Side-chain substitutions in a nanobody against an EVE domain-containing protein

The target is an EVE domain-containing protein from a Bacteroidales bacterium, and the sequence used may represent one domain of it.

Target sequence: MDHLIFLEETWKEIEEILLGNKTMIIQGFDETNEPHWEIAKGDVLYFAYNGGKNDIRARAVAGSVFHSRKLSKEESYELIIRNQDKLMLPDDLFYRWAGKKHLLLIGLSKIEPFETEAGHAIDPRQISA

Starting nanobody (VHH) sequence: QVQLVESGGGLVQAGGSLRLSCAASGRTSSIFAMGWFRQAPGKERESVAAILRKSGSTHYADSVKGRFTISRDNSKNTVYLQMNSLKPEDTAVYYCAALLETEDPNPVGNWYWGQGTQVTVSS

The site is mainly helical, spanning target residues K73 to D85 and D91 to Y95, with strand residues F66 and L105 nearby. It mixes exposed hydrophobic side chains with charged ones, many of them acidic. Both chains are numbered sequentially, without an antibody numbering scheme. All structures and binding effects described here are computational predictions, and none has been measured. Substitutions are always in the binder, and each variant is built on and compared with the reference, the best design up to that point.

Variant 1 combines L99W and L100E in CDR3. L99 lies against target E78, I81 and R82, while L100 hydrogen-bonds to R82 through its backbone. The pair is predicted to be deleterious. E100 keeps the backbone bond, but W99 loses R82, and although binder V108 gains target L79, N110 and W111 each give up a hydrogen bond. The bulky indole may displace the loop, though its effect cannot be separated from that of the added charge.

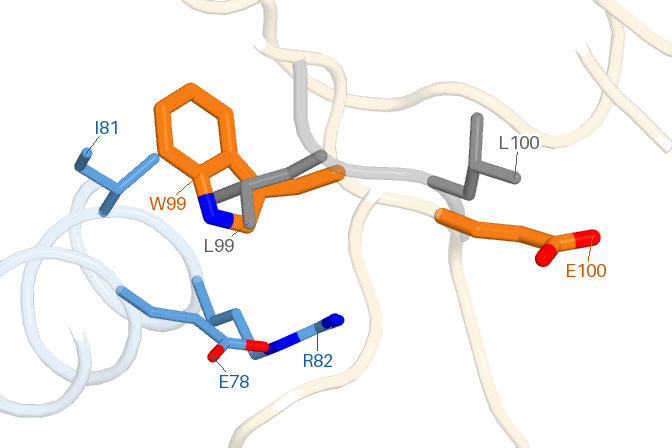
L99W and L100E beside target E78, I81 and R82, with old side chains in gray, new ones in orange and target residues in blue. The close-ups each come from a single predicted structure, whose polar contacts are dashed; the description keeps to bonds found in a majority of the models.

Variant 2 carries T102F and N106Y, also in CDR3. T102 only grazes target R82, and N106 rests on target F66. Predicted affinity is essentially unchanged, so the starting design remains the reference. F102 stays peripheral, while Y106 covers target F66, L79 and L105. There appears to be room for a ring here, but the wider contact brings no evident gain.

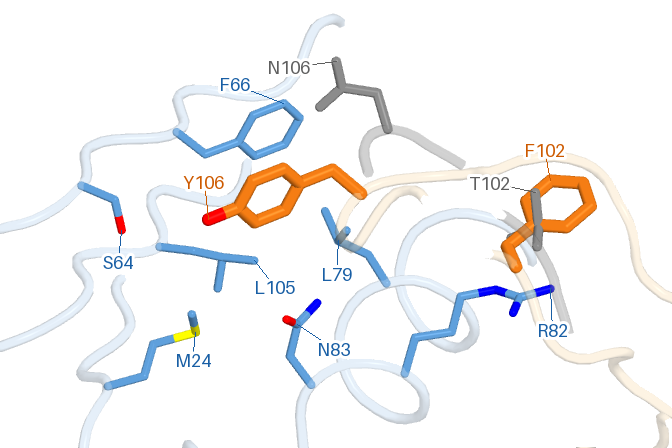
T102F and N106Y with target F66, L79, R82, N83 and L105.

Variant 3 introduces F32Q in CDR1, where the phenyl ring sits against target I81 and R82. It is expected to be a weaker binder. Q32 touches and hydrogen-bonds to R82 but leaves I81, and several CDR3 contacts rearrange. A polar bond probably does not repay the lost hydrophobic packing.

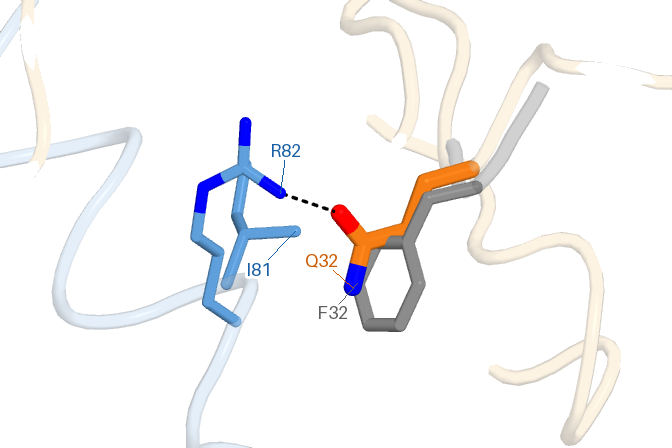
F32Q with target I81 and R82.

Variant 4 makes the CDR2 substitution L52I, at a leucine touching target I81 and Q84. Predicted affinity rises, and this variant becomes the reference. I52 has the same partners, so the contacts do not explain the gain. The β-branched side chain may simply suit the local backbone better.

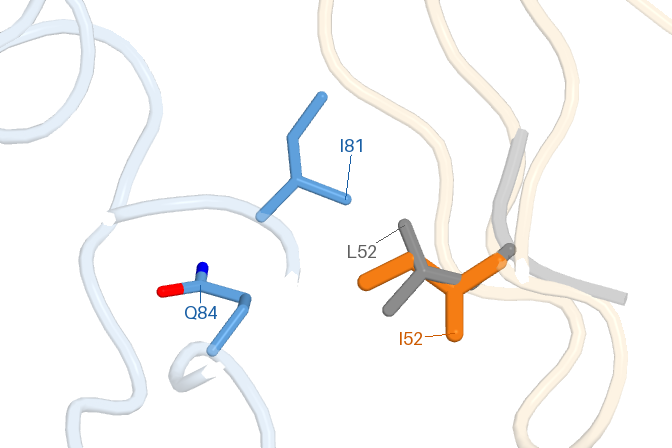
L52I with target I81 and Q84.

Variant 5 pairs F32M with L100I, replacing the ring over target I81 and R82 and the leucine whose backbone binds R82. Predicted affinity falls. I100 preserves the backbone bond, whereas M32 reaches only R82. The missing I81 contact, shared with F32Q, is the likelier cause, although neither substitution is tested alone.

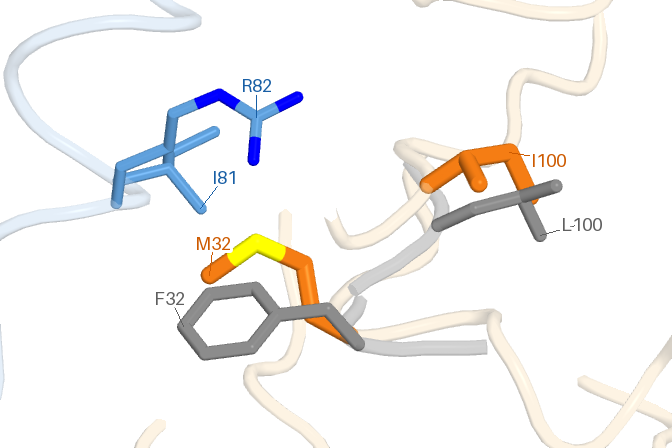
F32M and L100I with target I81 and R82.

Variant 6 carries N106D. In the current reference, this asparagine touches target F66 and L79 and hydrogen-bonds to N83. The substitution is predicted to be deleterious. D106 trades these contacts for a salt bridge with target R69, and binder N110 loses a hydrogen bond to E78. A carboxylate is probably a poor match for the hydrophobic patch, even with an arginine within reach.

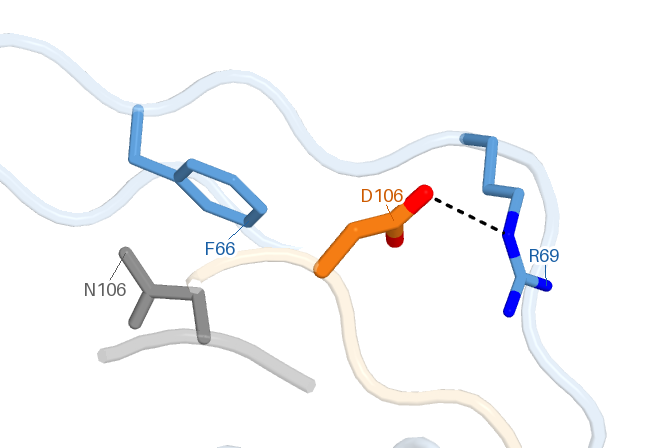
N106D with target F66 and R69, the old binder superimposed on the new pose.

Variant 7 combines M34V in CDR1 with N110G in CDR3. M34 has no persistent target contact, while N110 hydrogen-bonds to target E78 through both backbone and side chain. The combination is predicted to be beneficial and becomes the reference. V34 also stays off the target, and G110 retains just the backbone bond. Glycine may let the loop settle more easily against E78, or valine may improve the nanobody's internal packing; the two contributions are unresolved.

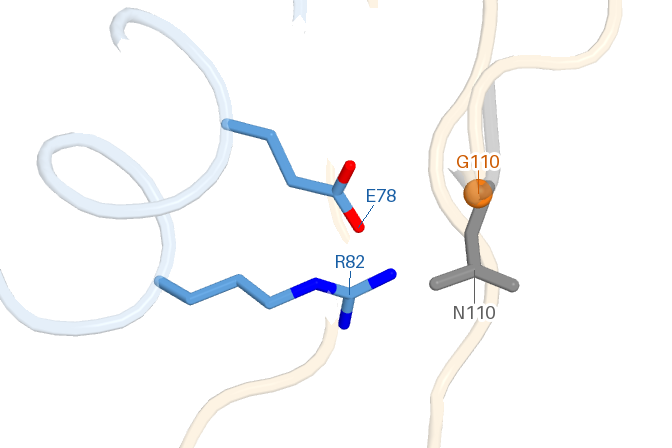
N110G with target E78 and R82.

Variant 8 contains F32L and L99I. Both original residues contact target I81 and R82, and L99 also meets E78. Predicted affinity decreases. I99 keeps the partners of the leucine it replaces, but L32 loses I81, which points tentatively to position 32.

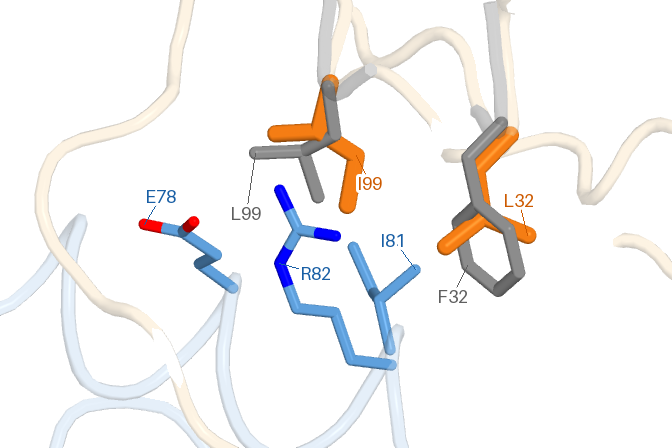
F32L and L99I with target E78, I81 and R82.

Variant 9 joins F32L to V108Y in CDR3. F32 covers target I81 and R82, and V108 lies against target E75 and L79. A weaker binder is expected. L32 again touches only R82, while Y108 leaves L79 to contact R69, L71 and E75. Whatever the tyrosine contributes, it does not appear to offset the loss at I81.

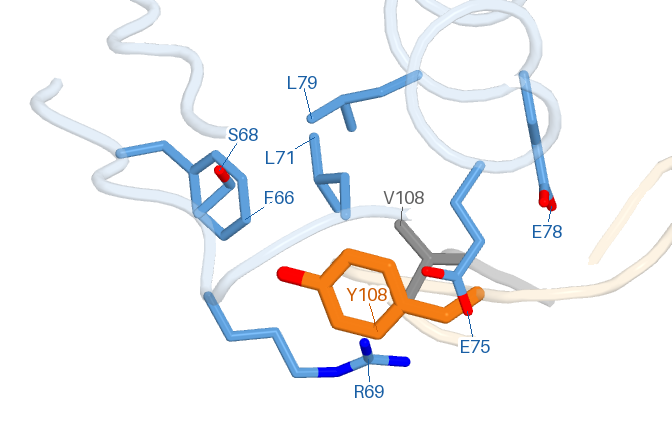
V108Y with target R69, L71, E75 and L79.

Variant 10 has F32L alone, at the same ring over target I81 and R82. Predicted affinity falls. L32 keeps R82 and loses I81, suggesting that hydrophobicity is insufficient without the reach and flat face of phenylalanine. This substitution could by itself account for variants 8 and 9, leaving the effects of L99I and V108Y uncertain.

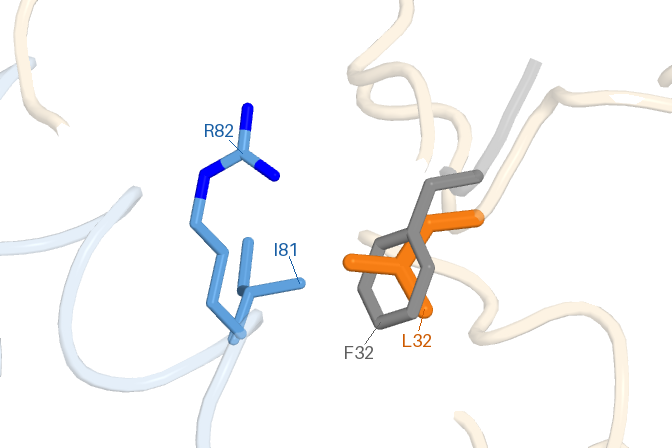
F32L with target I81 and R82.

Variant 11 carries H59V in CDR2 and P105V in CDR3. H59 contacts target Q84, F94 and Y95 and hydrogen-bonds to D91, whereas P105 just brushes target N83. This variant is expected to be a stronger binder and becomes the reference. V59 keeps only F94 and Y95, and V105 has no lasting contact. Binder S47 now meets target Y95 and binder S55 hydrogen-bonds to D85, while I52 leaves I81. A compact hydrophobic residue may seat better against the aromatic pair, but removing the proline could also matter.

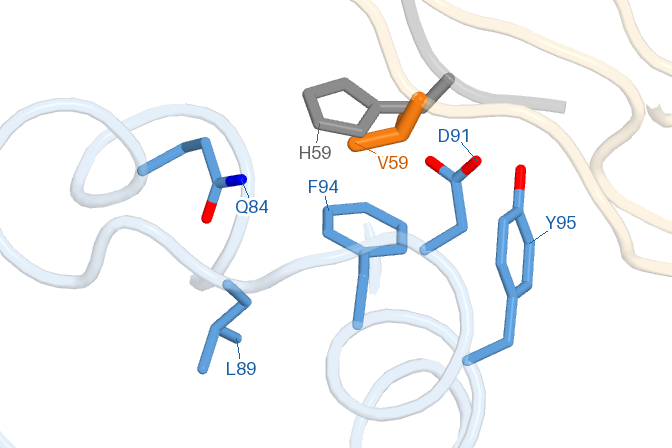
H59V with target Q84, D91, F94 and Y95.

Variant 12 introduces N106T, replacing the asparagine that touches target F66 and L79 and bonds to N83. It is predicted to be neutral, and the reference stands. T106 contacts F66 alone, so the L79 contact and the N83 bond seem to add little.

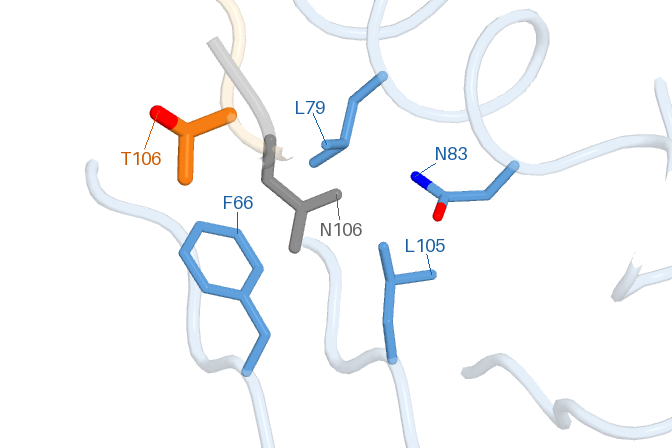
N106T with target F66, L79, N83 and L105.

Variant 13 combines S55D in CDR2 with W111F in CDR3. S55 hydrogen-bonds to target D85, and W111 lies along target E74, E78 and I81, bonding to the E74 backbone. Predicted affinity holds about level, and neither substitution is kept. D55 makes no stable contact, plausibly because D85 repels it, and F111 retains only E78. The contacts do not explain why these losses cost so little.

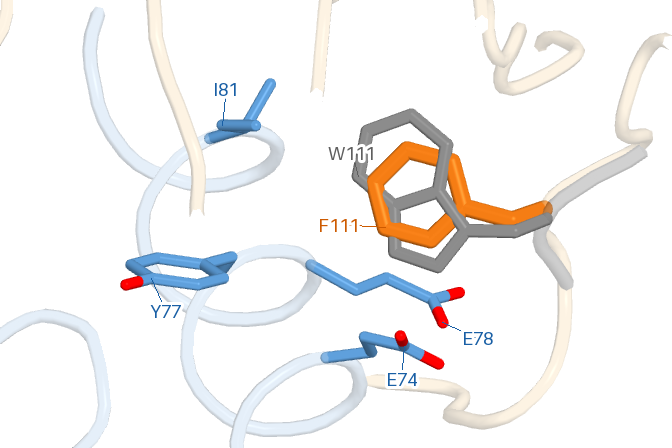
W111F with target E74, Y77, E78 and I81.

Variant 14 pairs F32L with N106I, altering the ring on target I81 and R82 and the asparagine beside target F66, L79 and N83. Predicted affinity decreases sharply. L32 retains only R82, and I106 only F66. The drop exceeds that for F32L alone on the previous reference, so the two losses may compound, but N106I is not isolated.

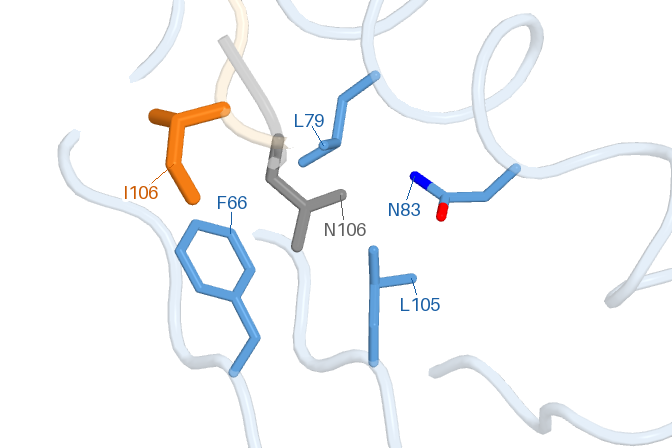
N106I with target F66, L79, N83 and L105.

Variant 15 makes N106V, at the same asparagine contacting target F66, L79 and N83. The substitution is predicted to be neutral and is not retained. V106 touches only F66. Nearby, binder T102 gains target R82 and P107 gains E78 and L79, while V108 leaves E75. The loop seems to compensate by redistributing its contacts.

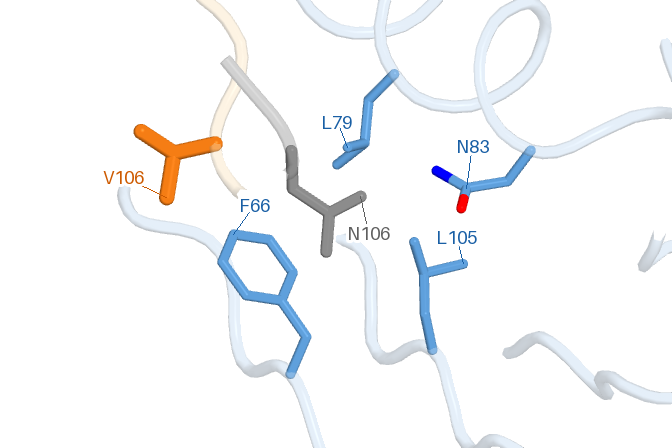
N106V with target F66, L79, N83 and L105.

Variant 16 carries G109M, at a CDR3 glycine whose backbone hydrogen-bonds to target E78. Predicted affinity shows no clear change, and the reference stays. M109 preserves that bond, and binder W111 gains contact with target Y77. The position appears to act through its main chain and to tolerate an added side chain.

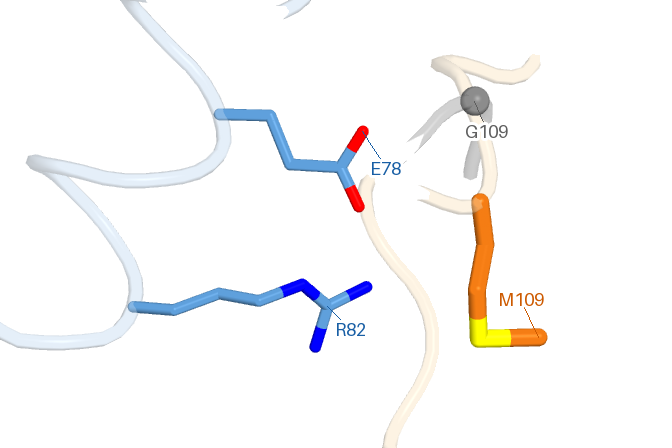
G109M with target E78 and R82.

The best design overall is variant 11, which carries M34V, L52I, H59V, P105V and N110G. Its interface is modelled with confidence, and it is expected to be a much stronger binder than the starting nanobody.

Final sequence: QVQLVESGGGLVQAGGSLRLSCAASGRTSSIFAVGWFRQAPGKERESVAAIIRKSGSTVYADSVKGRFTISRDNSKNTVYLQMNSLKPEDTAVYYCAALLETEDVNPVGGWYWGQGTQVTVSS

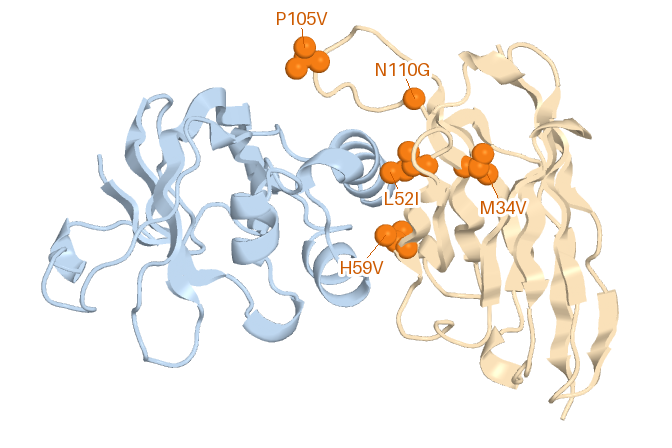
The final complex, with the target in pale blue, the binder in pale orange and side chains that differ from the start as orange spheres.

Against this target, the predictions most clearly favor phenylalanine at binder position 32, covering target I81 and R82 alongside binder L99. They also favor isoleucine at 52 beside target Q84. Valine at 59, facing target F94 and Y95, and glycine at 110, near target E78, are supported only together with P105V and M34V, respectively. CDR3 holds target E78 and R82 through backbone bonds at 100, 109 and 110, which survive the side-chain changes tried. The framework completes the modelled interface, with binder F37 and S47 on target Y77, and binder E44, R45 and K65 forming salt bridges to target K73, E74 and D91, respectively; these residues are not varied.

Binder position 106, over target F66, accepts the uncharged asparagine, threonine or valine, and tyrosine alongside T102F. The predictions disfavor aspartate there, glutamine, leucine or probably methionine at 32, and the L99W and L100E pair. Overall, they favor well-fitted hydrophobic packing and preserved backbone bonds over simply adding bulk or polar contacts.